The target was ribonuclease H from Scalindua.

Target sequence: MKKKETISDNELLVLIHKSIDIEKLKEQDNEITRKRVDKLFQEWKDHVKKDDPAISEKEIAGTPSIKKEADLIVVNVDGASRGNPGESGIGVAVFDKDSNLINEACDYLGVATNNIAEYKALILGVKLATKHNAKKILFKSDSELMVKQIKGEYKVKNAHLKLLYTEVQSLLKKLPNWEIMHVPRGENKEADLLANKG

Starting minibinder sequence: MSRRERRRERRREELKEELFNLKDEFEYFQYLMYQRVQRMRAAGASEEEIEEFKREVQRIKNAFERRIAEIERAI

Predicted complex (target, then binder):
């Protein structure tokens, strides 16, 4: 497991480039070749060395807070993107066992994908949850892909998501008792509103 | 549930997992290509150069979309 908080954009591009299944794409268009794909990624790799931002640690921010200890908290997370890719935000809402809102956070990500935003929302949610010293934490998300990946039901094949997955799993290991479940978007309204304001 | 029914359900779930991963890969590919166009513009690339790049990107996007549709039909 890597100890860095982030992987460089260049390292990320190398991982993503290796993950592309050229043979399956060739079945759809035989003019797609490894050479052409390699050329596109090489040109991108050269430009990333100019230190252009893609996703930065400063984009993951929440309001620091000191909270009372709780037996159970429920943490709703959501990422929202206007377009895919598009301008993206994340939101987290923390509820006590009686469904009272006891904490919230949001942030603006810049241009991102939906799945990147969902993972970053969960990372923010886990960080906020640790500040509550809760004995039990229930995370809720409307991202079926992410929930199944976190539960180990689906493999994380995309290199960029694998990095976020590794980060969130590392943070989750610090929690004493947690679960995650998928919820319909209509049951995630507070987090959704926060993500759209972020 | 019979052995045959369990096998069909595992296959369907495998296809759904493949579909989610393919959509995520496509989504991220589009993000990278969007960023590339922005950098080309910032570096002063001509509109002709940008359109040539977009044509190459479009071919790959079309292949992703066809493969996604194939998997969706198989589920």
């Amino acid at each position: 497991m890597k100890k860095k908080e982030t992987i460089s954009d260049n390292e990320l591009l190398v991982l993503i480039h290796k993950s592309i299944d050229i043979e399956k794409l060739k079945e759809q268009d035989n003019e797609i070749t490894r050479k052409r794909v390699d050329k596109l990624f090489q040109e991108w790799k050269d430009h990333v060395k100019k230190d252009d931002p893609a996703i930065s640690e400063k984009e993951i921010a929440g309001t620091p807070s000191i909270k009372k200890e709780a037996d159970l908290i429920v943490v709703n997370v959501d990422g929202a993107s206007r377009g895919n890719p598009g301008e993206s935000g994340i939101g987290v809402a923390v509820f006590d066992k009686d469904s009272n809102l006891i904490n919230e956070a949001c942030d603006y990500l810049g241009v991102a994908t939906n799945n990147i935003a969902e993972y970053k929302a969960l990372i923010l949610g886990v960080k906020l949850a640790t500040k509550h010293n809760a004995k039990k934490i229930l995370f809720k998300s409307d991202s079926e892909l992410m929930v199944k990946q976190i539960k180990g039901e689906y493999k994380v094949k995309n290199a960029h998501l694998k990095l976020l997955y590794t980060e969130v799993q590392s943070l989750l290991k610090k929690l004493p008792n947690w679960e995650i479940m998928h919820v319909p978007r209509g049951e995630n309204k507070e987090a959704d509103l926060l993500a759209n304001k972020g | 549930m019979s052995r045959r029914e369990r096998r069909r359900e595992r296959r369907r779930e495998e296809l759904k997992e493949e579909l989610f991963n393919l959509k995520d890969e496509f989504e991220y590919f589009q993000y990278l290509m969007y960023q590339r166009v922005q950098r080309m513009r910032a570096a002063g690339a001509s509109e002709e150069e940008i359109e040539e790049f977009k044509r190459e990107v479009q071919r790959i996007k079309n292949a992703f979309e066809r493969r996604i549709a194939e998997i969706e039909r198989a589920i």

All structures and outcomes came from a structure prediction model and its rating of the interface, and none was confirmed by experiment.

The first mutant, F20I with Y31F and L32Y, was a far poorer predicted binder than the start, which remained the working design. On the binder's first helix, F20 had rested against target E144, L145 and Y154, Y31 against target P85, V111, A112 and T113, and L32 against target L13 and W44. Reshaping these side chains may have spoiled the fit, but the mutant could not be placed reliably.

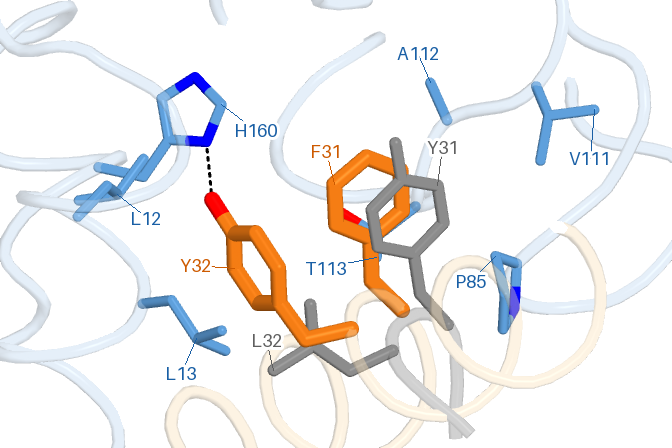
Binder swaps Y31F and L32Y near target L13, P85 and V111, with old side chains gray, new ones orange and target residues blue. In every panel, a dashed line is a polar contact in that particular model; the text counts only contacts that most of the models share.

Combining F20R, E27D and Q30A gave a large predicted loss. Binder E27 had hydrogen-bonded to target N84 and N115, whereas Q30 had only grazed the surface. With no trustworthy pose, the causes could only be inferred: aspartate may have fallen short of the asparagines, and arginine put a charge where a nonpolar ring had packed.

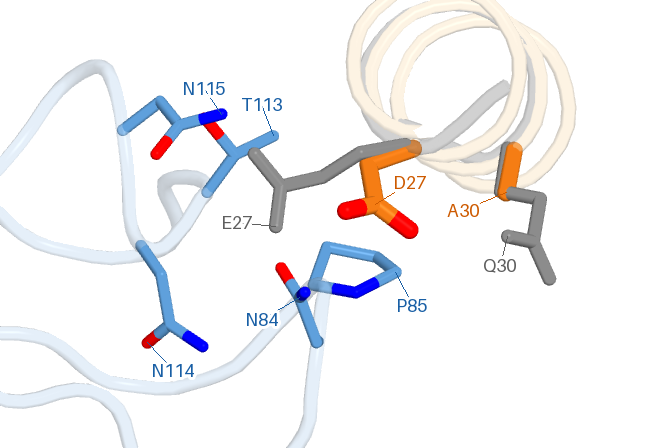
E27D and Q30A, laid onto the earlier pose, beside target N84, P85 and N115.

The mutant carrying E17R, R39F and R66L ranked far lower, and its placement was uncertain. Binder E17 had hydrogen-bonded to the backbone of target K155, R39 had leaned on target H47, and R66 had bonded to the backbone of target Q28. Either the charge reversal or the loss of long polar side chains could have been responsible.

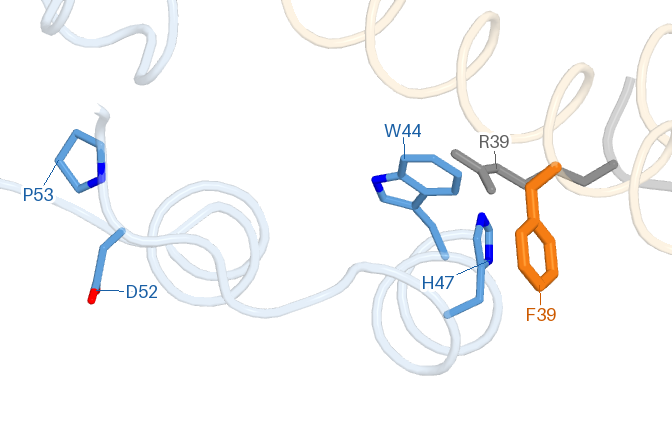
R39F with target W44, H47, D52 and P53.

With D24L, Q35M and A63K, predicted binding was reduced. Binder D24 had hydrogen-bonded to target N115 and N158, which a leucine side chain cannot do. On the second helix, the small A63 had fitted against target L25 and Q28, perhaps leaving little room for lysine, while binder Q35 had no regular partner. The new contacts could not be established.

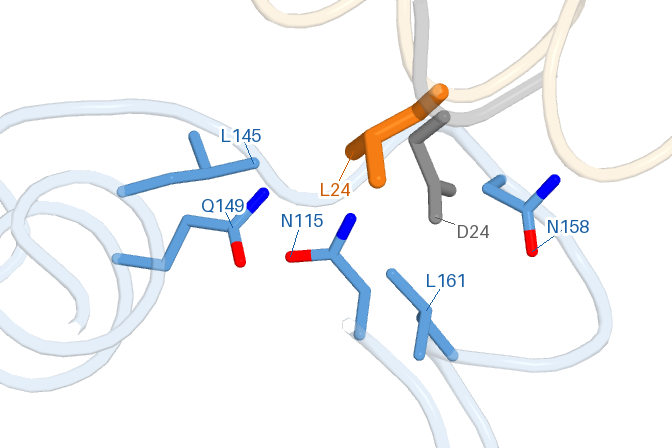
D24L among target N115, L145, N158 and L161.

The swaps E17F, R59E and A63V were together expected to reduce affinity. The binder's new F17 lay against target Y154, K155 and K157, but without the former backbone hydrogen bond. Binder R59 had formed salt bridges with target D29 and E31, which would be expected to repel glutamate, and neither E59 nor V63 kept a steady contact. The pose shifted, and the salt bridge from binder E18 to target K24 also disappeared.

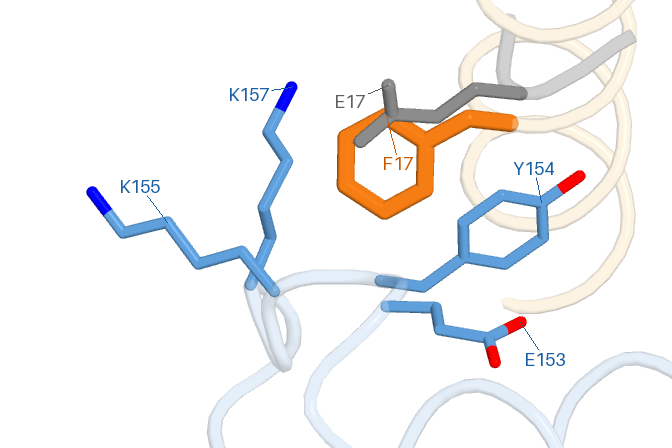
E17F beside target Y154, K155 and K157.

A mutant with D24Y, L32R and R59Y was a much poorer predicted binder and had no dependable pose. Plausibly, tyrosine was too bulky for the polar site at target N115 and N158, arginine was ill suited to the nonpolar surface of target L13 and W44, and the salt bridges of binder R59 were missed.

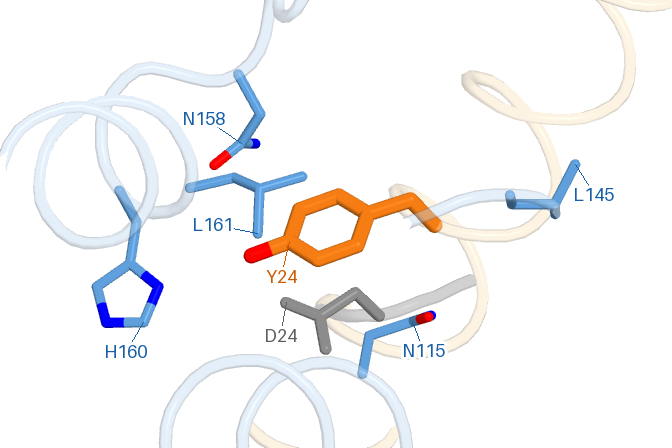
D24Y near target N115, N158, H160 and L161.

Introducing E25A, L32K and Y34D greatly reduced predicted binding. Binder E25 had been marginal to the interface, but L32 had covered target L13 and W44, and Y34 had met target V111. Charged groups are costly to strip of water against such surfaces, a likely explanation that the uncertain pose could not confirm.

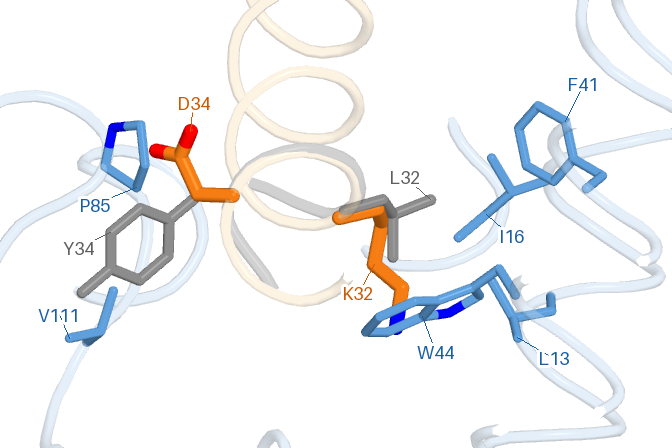
L32K and Y34D, superimposed on the earlier pose, with target L13, W44 and V111.

The single swap Y31L produced a predicted gain and became the working design. Leucine touched the same target residues as tyrosine had: P85, V111, A112 and T113. Elsewhere, binder Q30 settled against target P85, while binder E56 lost its salt bridge to target R36. The contacts alone did not explain the gain, though a compact aliphatic group may have fitted this largely nonpolar patch better than a hydroxyl-bearing ring.

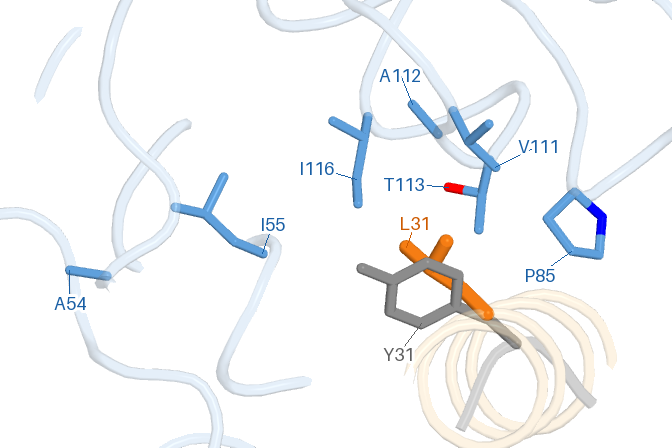
Y31L against target P85, V111, A112 and T113.

On that background, D24N, L32A and F53H ranked far lower, with no reliable placement. In the working design, binder D24 hydrogen-bonded to target N115, N158 and H160, L32 touched target L13, and F53 touched target L40. Asparagine kept the size of aspartate but changed its charge and bonding pattern, and the other swaps removed hydrophobic surface. Any of these might have mattered.

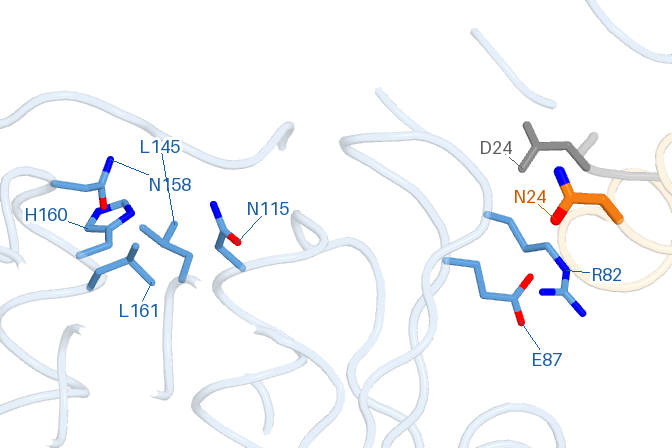
D24N among target N115, N158, H160 and L161.

The combination of D24F, Y28N and A63I brought a large predicted loss. Binder Y28 had nestled against target I16, I116 and H160, and A63 against target L25. No convincing complex emerged, but the chemistry appeared inverted, with a nonpolar ring at a hydrogen-bonding site and a small amide at a mostly hydrophobic one.

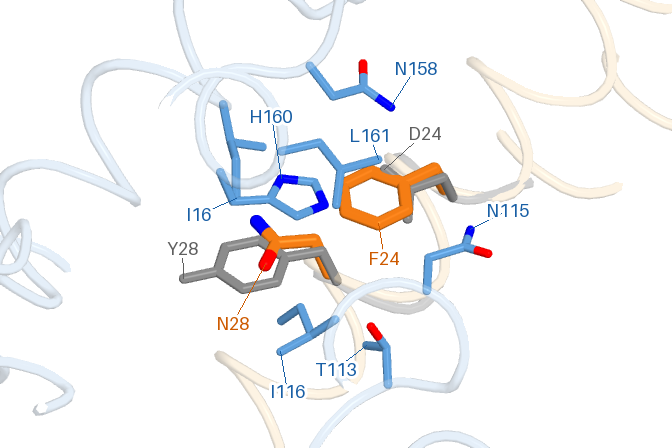
D24F and Y28N, laid onto the earlier pose, with target I16, N115, I116 and H160.

Together, D24L, F29I and V57F were expected to reduce affinity sharply. Binder L24 packed against target N115, L145 and L161, but the aspartate's hydrogen bonds were gone. Binder position 29 exchanged target F41 for I16 and W44, and binder F57 reached target W44. Even with hydrogen bonds gained elsewhere, the new packing apparently could not replace the aspartate's network, although that swap was not isolated.

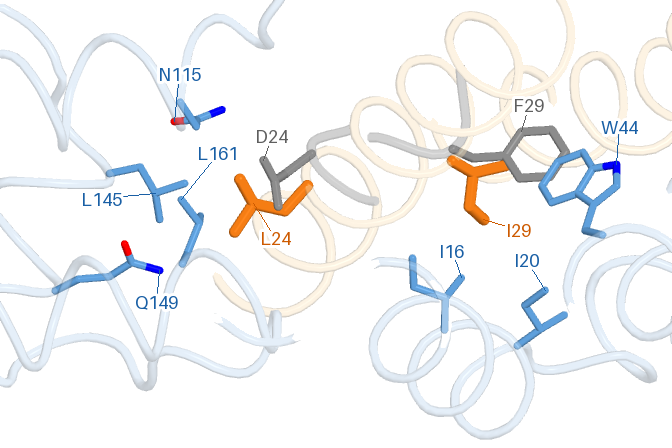
D24L and F29I with target I16, W44, N115, L145 and L161.

Y28E alone made a far poorer predicted binder. The binder's ring had lain against target I16, I116 and H160, and without it the model found no convincing arrangement. Glutamate presumably offered too little nonpolar surface and brought a charge that the isoleucines could not compensate.

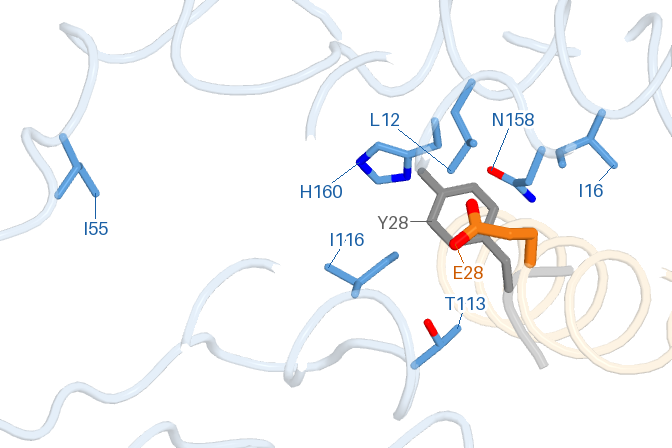
Y28E near target L12, I16, I116 and H160.

The mutant with Y28A, R39L and I60V ranked much lower and could not be positioned with confidence. Binder R39 had only brushed target V48, and I60 had been similarly loose against target L40 and F41. Removal of the ring at binder position 28 was therefore the likeliest cause, suggesting that the site needed filling even when no charge was introduced.

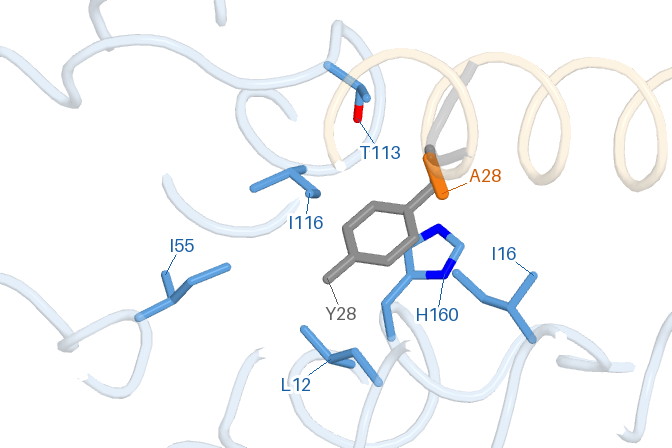
Y28A, superimposed on the earlier pose, with target L12, I16, I116 and H160.

With E27Q, Y28F and R67Q, predicted binding was improved, and all three swaps joined Y31L in the working design. Binder F28 retained the packing against target I16, I116 and H160, so the hydroxyl seemed dispensable. Binder Q27 stayed against target N84 and T113, though without the earlier hydrogen bond in this model. Binder Q67 only skimmed target K24, where arginine had placed one positive charge near another. Relief of that repulsion and easier burial of the ring could both have contributed.

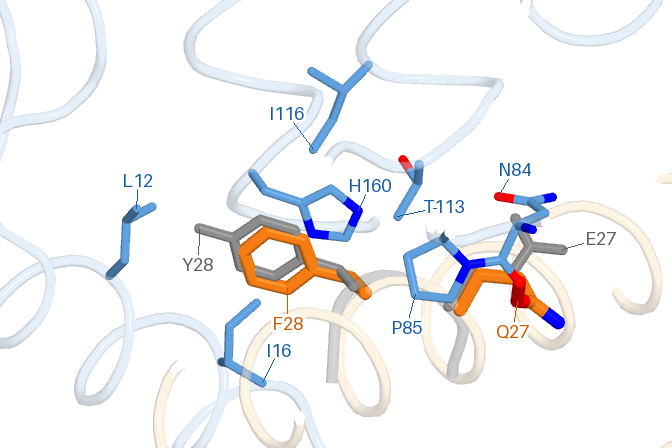
Y28F and E27Q with target I16, N84, T113, I116 and H160.

Adding F20L, Q35L and V57M yielded a better predicted binder, which became the working design. Binder L20 kept contact with target L145 but gave up E144 and Y154. At previously unengaged positions, binder L35 now met target W44 and I55, and M57 met target L40. Binder K16 also gained a salt bridge to target E144, while approaching the like-charged K148. The wider hydrophobic footprint offered a plausible explanation, though no swap could be credited separately.

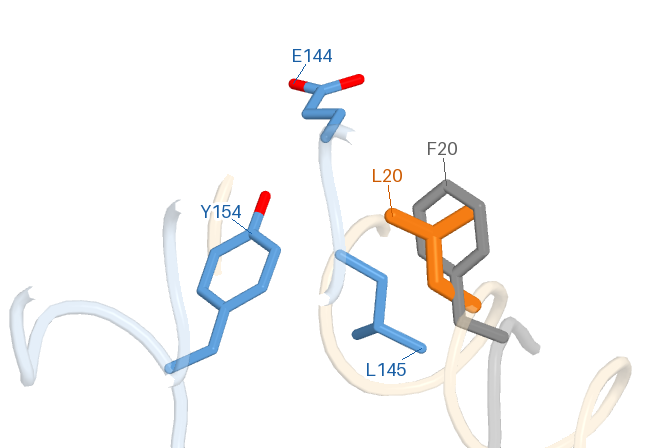
F20L beside target E144, L145 and Y154.

The swaps F28Y, L31M and R39S caused a large predicted loss and were not kept. Binder Y28 preserved the ring's packing and added a hydrogen bond to target H160, while binder D24 lost its own bond to that histidine, hinting at competition. Binder M31 traded target V111 for I116. Binder R39 had by then formed a salt bridge with target D9, packed against V48 and bonded to the backbone of P53, all of which serine lost. The damage may have been shared among these changes.

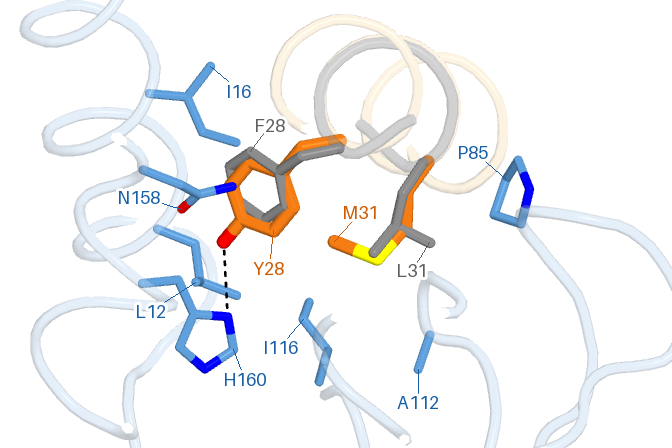
F28Y and L31M with target I16, P85, A112, I116 and H160.

The best design overall carried F20L, E27Q, Y28F, Y31L, Q35L, V57M and R67Q. It ranked far higher than the start, and its interface was predicted with confidence.

Final sequence: MSRRERRRERRREELKEELLNLKDEFQFFQLLMYLRVQRMRAAGASEEEIEEFKREMQRIKNAFERQIAEIERAI

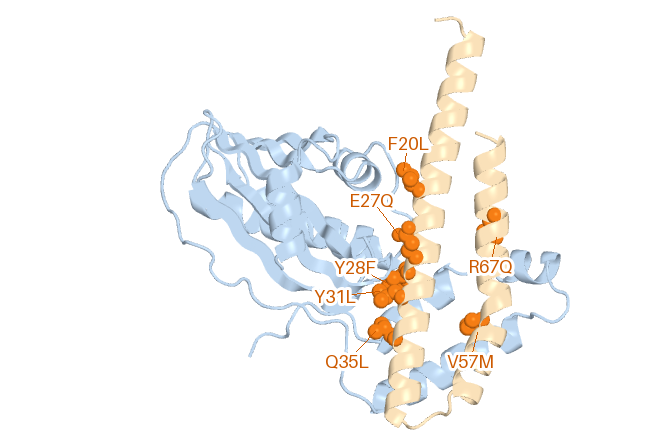
The final complex, with the target pale blue, the binder pale orange and side chains that differ from the start as orange spheres.

The predictions favored a binder whose first helix set a polar anchor beside a hydrophobic stripe. The anchor was D24, hydrogen-bonded to target N115, N158 and H160. The stripe comprised an aromatic ring at 28 against target L12, I16, I116 and H160, leucine at 31 against target P85 and V111 to T113, and leucines at 32 and 35 against target L12, I16, W44 and I55. Binder L20 and M57 added packing on target L145 and L40. Around this core, binder Q27 bonded to target N84, and binder E13, K16, R39 and R59 paired with target K148, E144, D9 and D29, respectively.

The predictions disfavored removing the ring at 28 and, in combined swaps, replacing D24, L32, R39 or R59. A neutral residue at binder position 67 avoided a like charge beside target K24. Only positions 28 and 31 were tested singly, but the overall pattern favored extending nonpolar contact where the target was nonpolar, without sacrificing the central hydrogen bonds to obtain it.